The target is a bacterial acyl carrier protein.

Target sequence: MSEDIGVADRVVALLTQRLGILPEMVKPTAELAEDLGVDSVDAVEFTLGLEREFNVALPDQVIADVRTVQDVIDLVRERTRALSEAGRG

Starting binder, a nanobody (VHH), numbered sequentially along its chain: QVQLQESGGGLVQAGGSLRLSCAAAGRTISNYDIGWFRQAPGKEREFVGTMSWSGDRTYYADSVKGRFIISRDNAKNTVYLQMNSLKPEDTAVYYCAAAGSYRGFYPVYDYWGQGTQVTVSS

Backbone model:
């Protein structure tokens, strides 16, 4: 389950299932805040959900520049690949 | 611009309760999303809970969900963290923080208090 396959679908599921965002709105170019209405509480919940779903760390300086759904997908892919090199511990 | 000061920490027995206060000066607290964080010795700072500026949305870390409650008193310009059913694992310095801006979609917690110590004895 460390493969890159399904990252996009799993990110979309967190947005639709946990945050209740309509699936038709979740396009790669959609901005989380402006287009999808992710507020500060949603942002914290979503980020913690990503960390748990993908077993990655997303500290503030890493997540701060994310704007779109595609940005999330790209970040998760990068962080899951880097996990084996940086380690969690 | 907003200045935050935590208070209400102390020593409490496991199973007990404690209420922390985060008093704001310089700005109205309801203009900010408020986060509570904690840091135990030798550990990284950990998210505890957040309240939106409107006060109608909250979210809590799984480790405290159902035990901790964030509330706000606008007349006193203060946010509270009610901590119930405390466990030794809750021992930490607790910080409140205010988000005055966003970078991308995520809140930027620019304003922090100095922290208040909570110690839960077994």
């Amino acid at each position: 389950m460390s493969e890159d396959i399904g990252v996009a679908d799993r990110v979309v599921a967190l947005l639709t299932q946990r945050l209740g965002i309509l699936p038709e709105m979740v396009k790669p170019t959609a901005e989380l805040a402006e287009d999808l209405g992710v507020d500060s509480v949603d942002a914290v919940e979503f980020t913690l959900g990503l960390e748990r779903e993908f077993n990655v760390a997303l500290p503030d300086q890493v997540i701060a520049d994310v704007r779109t759904v595609q940005d999330v997908i790209d970040l998760v892919r990068e962080r899951t690949r880097a996990l084996s090199e940086a380690g969690r511990g | 611009q907003v200045q935050l000061q935590e208070s209400g920490g102390g020593l409490v027995q496991a199973g007990g309760s404690l209420r922390l206060s985060c008093a704001a000066a310089g700005r109205t607290i309801s203009n900010y999303d408020i986060g509570w964080f904690r840091q135990a010795p030798g550990k990284e700072r950990e998210f505890v809970g957040t309240m939106s500026w409107s006060g109608d949305r909250t979210y809590y870390a799984d480790s405290v969900k159902g035990r901790f409650i964030i509330s706000r008193d606008n007349a006193k310009n203060t946010v509270y963290l009610q901590m119930n059913s405390l466990k030794p694992e809750d021992t930490a310095v607790y910080y409140c923080a205010a988000a005055g801006s966003y970078r991308g979609f995520y809140p930027v917690y620019d304003y922090w208090g100095q922290g208040t110590q909570v110690t839960v004895s077994s």

All structures and binding outcomes here are computational estimates, and none has been measured.

## Mutant 1: V108L

V108L lengthens a hydrophobic side chain in the binder's CDR3. The starting design, which serves as the first template, cannot be placed reliably on the target, so V108 has no assignable partners. Modeling suggests that the binder roughly retains its affinity upon V108L. Its placement remains uncertain, and one extra carbon apparently does little to settle it. The template is unchanged.

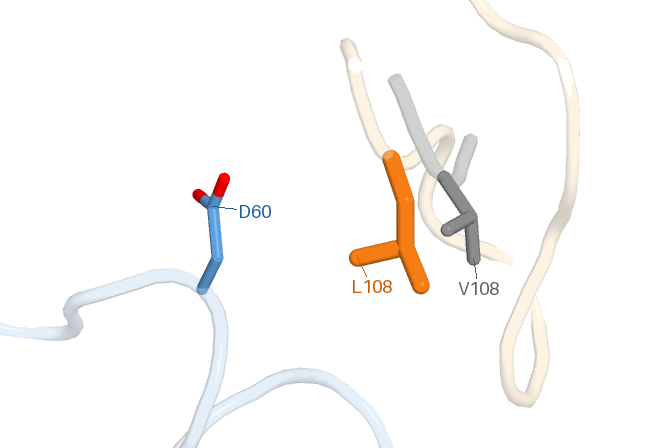
V108L beside target D60, with the old side chain in gray, the new one in orange and the target residue in blue. Only one of the repeated predictions is pictured each time, with dashes for its possible hydrogen bonds; the text goes by what most predictions agree on, which may be fewer bonds.

## Mutant 2: R103F

R103F trades a positively charged CDR3 arginine, whose contacts are undefined, for an aromatic ring. The substitution is predicted to render the binder less potent at binding the target. No dependable pose emerges. Losing a positive charge may be costly against this acidic protein, though there are no contacts to confirm that. The template keeps R103.

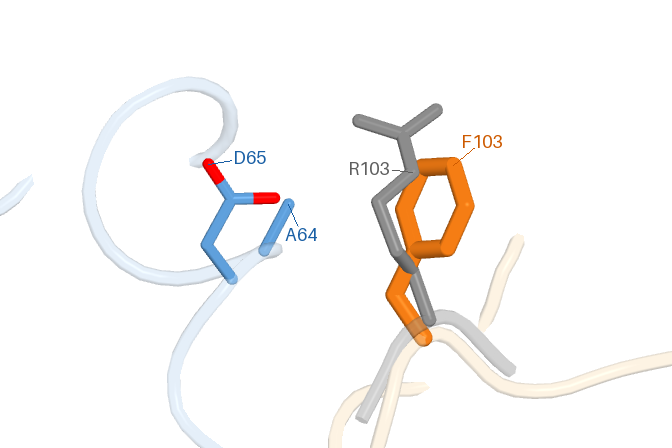
R103F on the binder, with target A64 and D65.

## Mutant 3: Y106I

Y106I replaces a CDR3 tyrosine, also without known partners, with a smaller, branched side chain. Predicted affinity decreases relative to the template. The mutant has no trustworthy placement either, so it is only a guess that the broad aromatic surface offers something isoleucine cannot. Y106 stays.

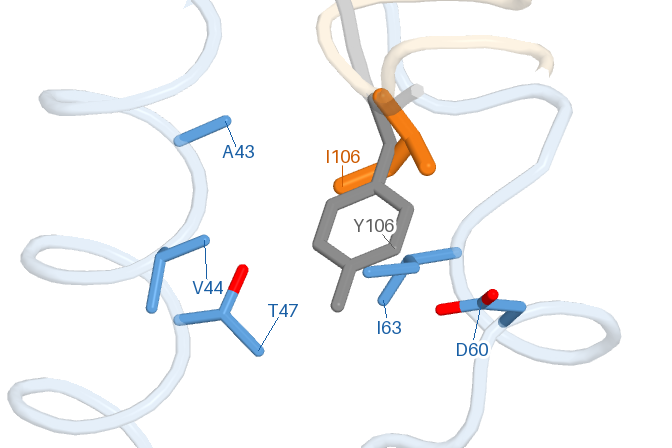
Y106I on the binder, among target A43, V44, T47, D60 and I63.

## Mutant 4: R103Y/F105R

R103Y/F105R swaps the order of a positive charge and an aromatic ring in CDR3, at two positions whose partners are unresolved. Computed binding goes down. The docking is still ambiguous, and neither substitution can be blamed alone. Since net charge is preserved, the result suggests that charge by itself does not determine how well this loop performs. Neither is kept.

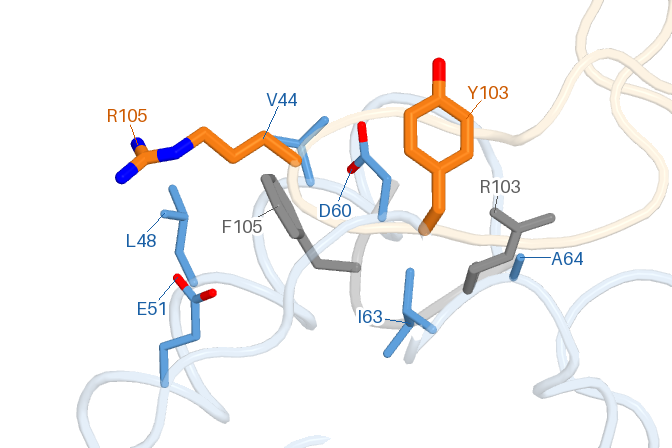
R103Y/F105R, with the old binder laid onto the new pose, and target V44, L48, E51, D60, I63 and A64.

## Mutant 5: G104A/Y106L

G104A/Y106L adds a methyl group to a CDR3 glycine and makes the nearby tyrosine aliphatic. Neither original residue has established contacts. The pair weakens predicted binding and leaves the pose undetermined. Removing the Y106 ring may again be the problem, or alanine may restrict a backbone turn that glycine allows, but this mutant cannot separate the two. The template stands.

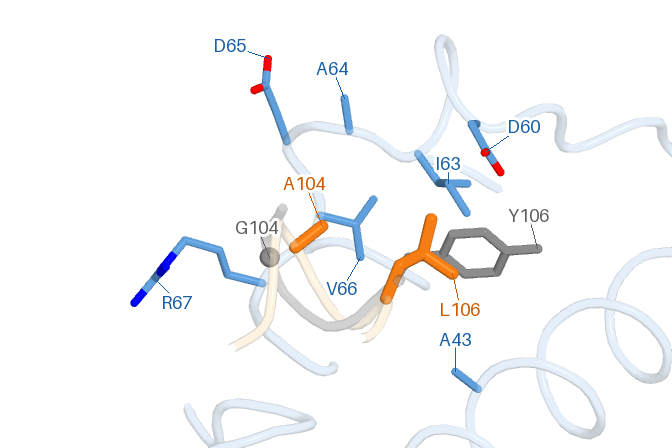
G104A/Y106L on the binder, with target A43, D60 and I63 through R67.

## Mutant 6: R57P/R103N

R57P/R103N removes two binder arginines, one in CDR2 and one in CDR3, neither with identifiable partners. Modeling suggests that the binder loses affinity upon this double substitution. There is no reliable interface to inspect. Weaker attraction to an acidic target is plausible, as is distortion of CDR2 by proline. Both arginines remain in the template.

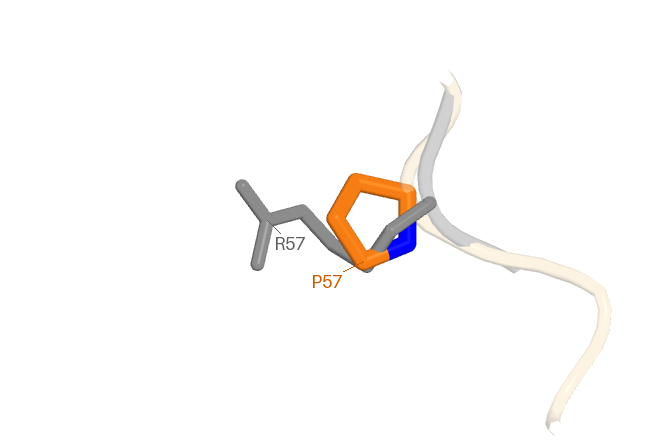
R57P, with the old binder laid onto the new pose and no target residue close enough to draw.

## Mutant 7: D33Y

D33Y puts a large aromatic residue in place of a short, acidic one in CDR1, where the template's contacts are uncertain. It is expected to render the binder less potent at binding the target. The mutant also lacks a settled pose, leaving the cause unclear, but removing negative charge evidently does not guarantee a gain. D33 is retained.

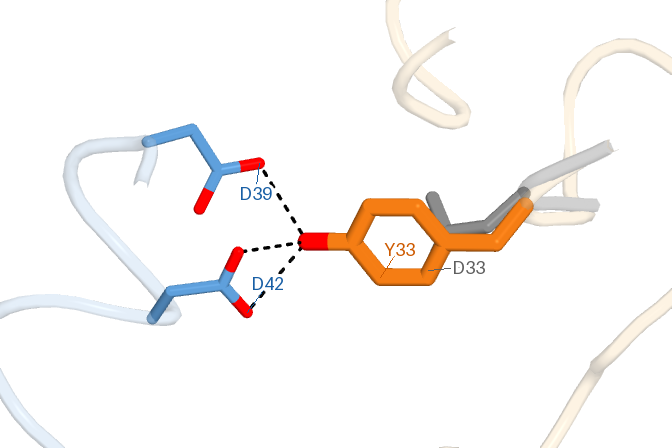
D33Y, with the old binder laid onto the new pose, near target D39 and D42.

## Mutant 8: F105V

F105V shrinks a CDR3 phenylalanine with no assigned partners while keeping the position hydrophobic. Modeled affinity decreases relative to the template. The placement stays unreliable, so the explanation is tentative: valine may be too short to bury as much nonpolar surface as the ring. The template keeps F105.

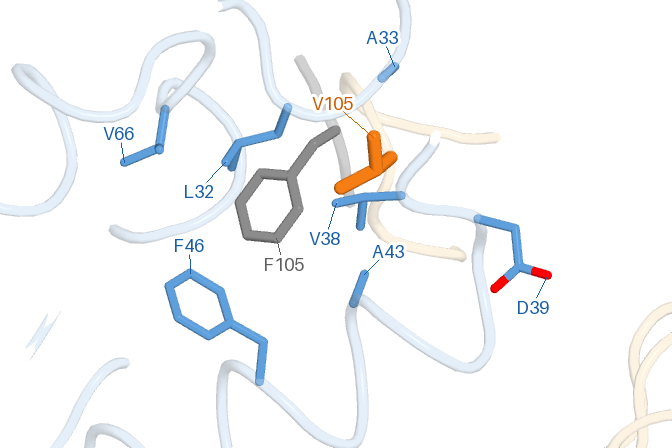
F105V on the binder, with target L32, A33, V38, D39, A43, F46 and V66.

## Mutant 9: Y102L

Y102L exchanges a CDR3 tyrosine, whose partners are unknown, for a smaller aliphatic residue. Predicted binding goes up sharply. The binder now adopts a defined pose, in which its L102 rests against target S40. That modest contact seems too small to explain so large a gain, and a likelier inference is that the bulky tyrosine hinders the loop from seating. This mutant becomes the template.

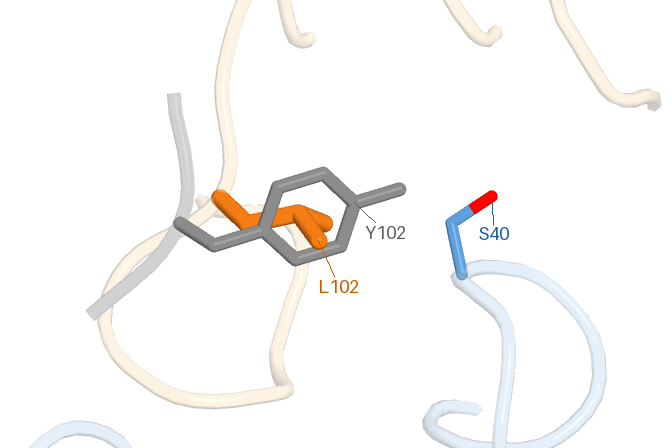
Y102L on the binder, next to target S40.

## Mutant 10: S52N/S101E

S52N/S101E replaces two binder serines. S52 in CDR2 only grazes target V41, and S101 in CDR3 has no consistent contact with the target. The pair improves predicted binding. N52 now sits against V41, on a target helix, while E101 still finds no regular partner. The longer asparagine plausibly closes a small gap, but an indirect effect of E101 cannot be excluded, so neither gets sole credit. Both join Y102L in the template.

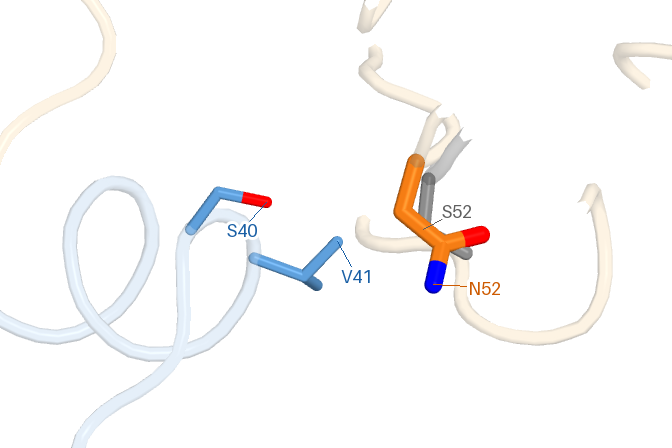
S52N on the binder, with target S40 and V41.

## Mutant 11: P107H

P107H alters a CDR3 proline that lies against target S40 and V44, one helical turn apart. Modeling suggests that the binder loses a great deal of affinity upon P107H. Histidine keeps the S40 contact but not the one with V44. Binder L102 also parts from target S40, and binder Y106 from target T47. These wider losses suggest that the compact, rigid proline both fits the helix and positions its neighbors. P107 stays.

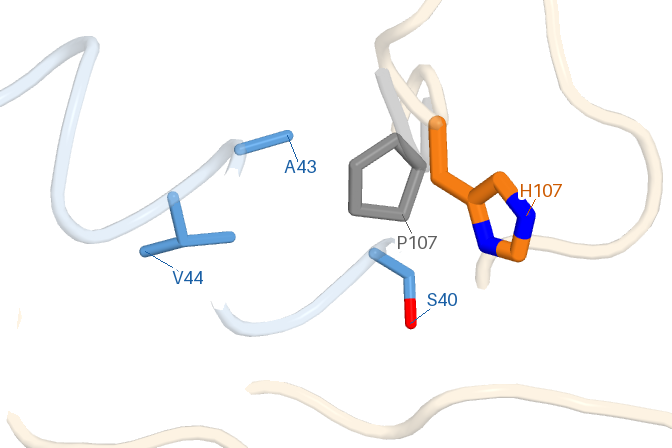
P107H on the binder, with target S40, A43 and V44.

## Mutant 12: Y109D

Y109D introduces a carboxylate at a CDR3 tyrosine that lightly brushes target V44 and D60. It is predicted to render the binder far less potent at binding the target. The complex can no longer be placed with confidence. Repulsion from target D60 is one possible cause, and loss of a ring that supports the loop is another. Light contact therefore need not mean that a residue is free to change. The template keeps Y109.

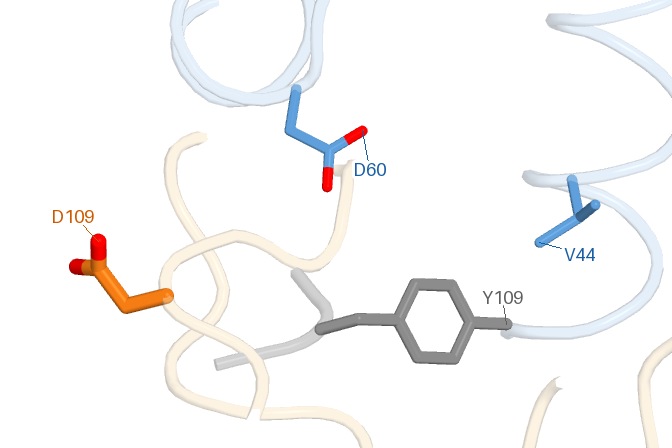
Y109D, with the mutant laid onto the earlier design's pose, beside target V44 and D60.

## Mutant 13: Y106I

Y106I is now made in the current template, where this CDR3 tyrosine spreads across target A43, V44, T47, D60 and I63. Computed affinity decreases steeply relative to the template. Of those partners, isoleucine holds only I63. The tyrosine appears to bridge two helical segments of the target, a span the shorter side chain cannot cover. The direction agrees with the same substitution in the starting design, and Y106 is again retained.

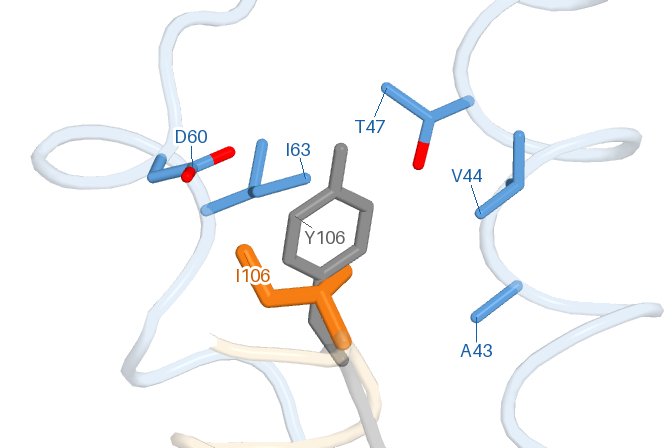
Y106I on the binder, surrounded by target A43, V44, T47, D60 and I63.

## Mutant 14: F105H

F105H places a smaller, polar ring in CDR3, where phenylalanine nestles among target L32, V38, A43, F46, I63 and V66. Predicted binding goes down by a large margin. Histidine makes only glancing contact with target A33, A64, V66 and R67, and binder N52 and L102 lose their respective contacts with target V41 and S40. Burying polar ring nitrogens in this hydrophobic pocket is probably unfavorable enough to shift the whole binder. The substitution is dropped.

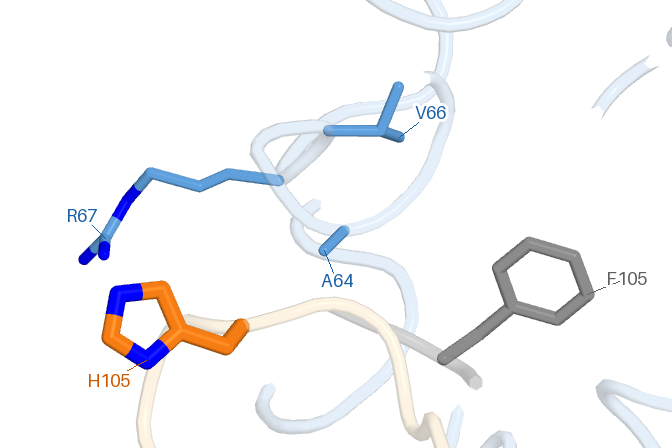
F105H, with the old binder laid onto the new pose, near target A64, V66 and R67.

## Mutant 15: F105I

F105I replaces the same pocket-filling phenylalanine with a branched, nonpolar residue. The substitution weakens modeled binding, though less severely than histidine does. Isoleucine contacts target L32, A33, V38 and A43 but misses F46, I63 and V66, and binder N52 loses its hold on target V41. Together with the valine and histidine results, this suggests that the pocket needs both hydrophobicity and the reach of a phenyl ring. F105 remains.

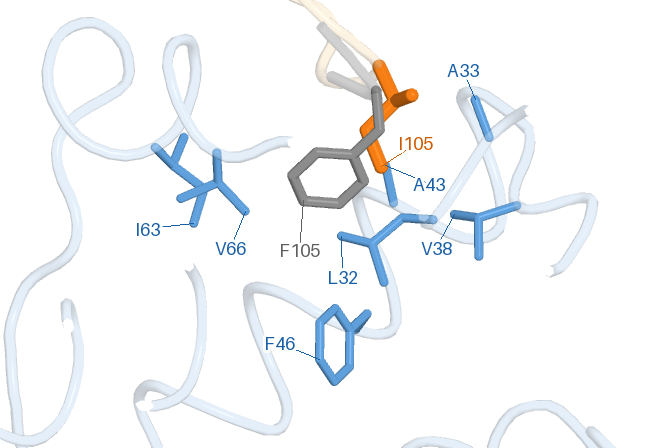
F105I on the binder, with target L32, A33, V38, A43, F46, I63 and V66.

## Mutant 16: L102K

L102K puts a flexible, positively charged side chain at the CDR3 position where leucine leans on target S40. Modeling suggests that the binder gains affinity upon L102K. Lysine itself only skims S40, but its neighbors engage a stretch of the target: binder R103 forms a salt bridge with target D65, and binder G104 and F105 make backbone-to-backbone hydrogen bonds with target A64 and V66, respectively.

The progression from tyrosine to leucine to lysine suggests that a slimmer, more flexible residue here lets the loop settle. Added positive charge may also help, although lysine forms no salt bridge of its own with the target. K102 enters the template.

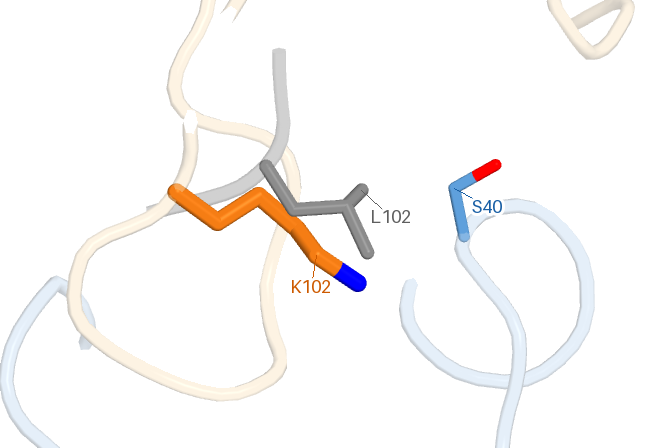
L102K on the binder, beside target S40.

## Mutant 17: Y59F

Y59F removes the hydroxyl from a CDR2 tyrosine that lies against target E45 and L48. It is predicted to render the binder neither appreciably more nor less potent at binding the target. Phenylalanine keeps the E45 contact and loses L48, while binder R103 gains a backbone hydrogen bond to target R67. These changes may offset each other, and the hydroxyl seems dispensable. The template keeps Y59.

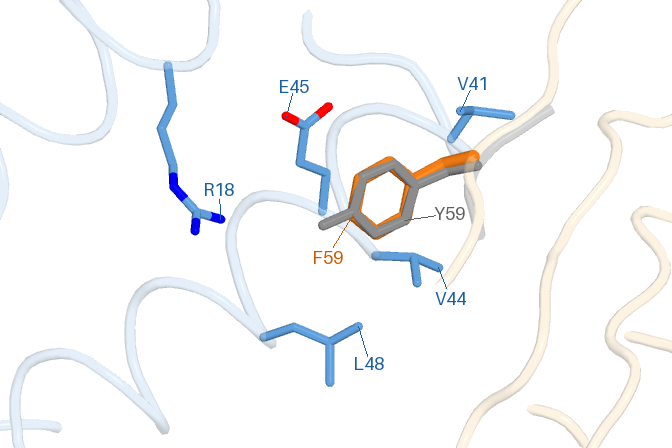
Y59F on the binder, with target R18, V41, V44, E45 and L48.

## Mutant 18: R103L

R103L substitutes a neutral, hydrophobic residue for the CDR3 arginine that pairs with target D65. Predicted affinity decreases greatly relative to the template. Leucine merely grazes target R67, and the salt bridge disappears along with the backbone hydrogen bonds from binder G104 and F105. Target D60 loses its contact with binder V108 and gains packing and a hydrogen bond with binder Y106, which does not make up the deficit. The charge pair probably holds the loop in register for backbone pairing, consistent with the decline in every mutant that replaces R103. The arginine stays.

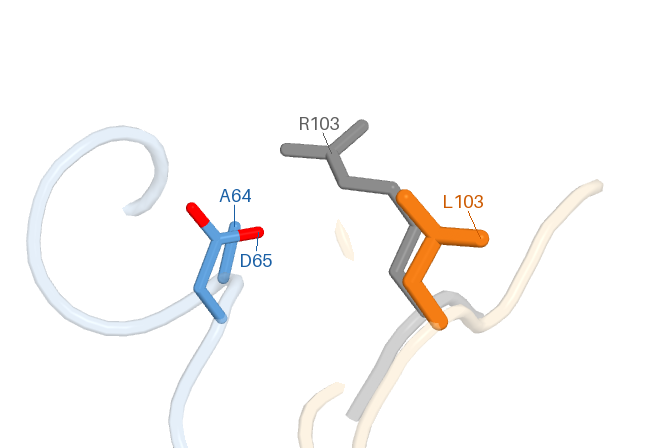
R103L on the binder, with target A64 and D65.

## The best design and what the target favors

The best design is mutant 16, which carries S52N/S101E/Y102K relative to the start. It is predicted to bind far better than the starting nanobody, and its interface is modeled with confidence.

Final sequence: QVQLQESGGGLVQAGGSLRLSCAAAGRTISNYDIGWFRQAPGKEREFVGTMNWSGDRTYYADSVKGRFIISRDNAKNTVYLQMNSLKPEDTAVYYCAAAGEKRGFYPVYDYWGQGTQVTVSS

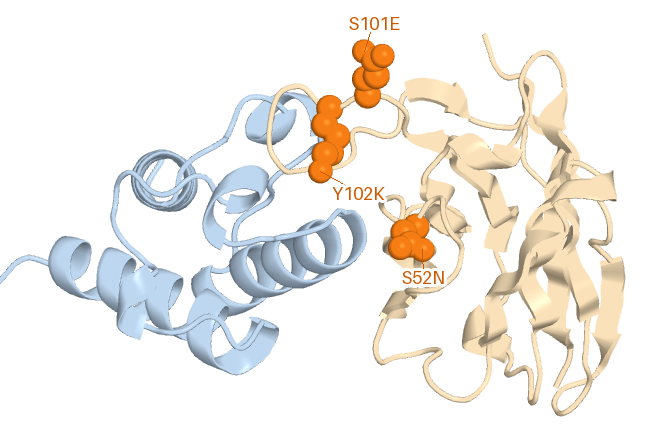
The whole final complex, with the target in pale blue, the binder in pale orange and the side chains that differ from the start as orange spheres.

The predictions favor a binder whose CDR3 carries the interface. Binder position 105 calls for a large, nonpolar aromatic residue to fill the pocket of target L32, V38, A43, F46, I63 and V66. A tyrosine at 106 spans target A43, V44, T47 and I63, and a proline at 107 fits against target S40 and V44. Arginine at 103 pairs with target D65, beside the backbone hydrogen bonds of binder G104 and F105. Lysine is the best of the residues tried at 102, and tyrosine is favored over aspartate at 109, which makes a backbone hydrogen bond to target D60.

Around this core, binder F47, T50, N52 and Y59 cover the helical face bearing target V41, V44, E45 and L48. Binder R57 forms salt bridges with target D39 and D42, binder D62 pairs with target R52, and binder D33 hydrogen bonds to target S40. Most of these supporting roles rest on the modeled structure rather than on isolated substitutions.

The predictions argue against tyrosine at binder positions 33 and 102, loss of the positive charge at 103, smaller or polar residues at 105, aliphatic residues at 106, histidine at 107 and an acid at 109. Overall, they favor aromatic rings on the target's hydrophobic surface, arginines facing its aspartates, and a loop shaped to pair with its backbone.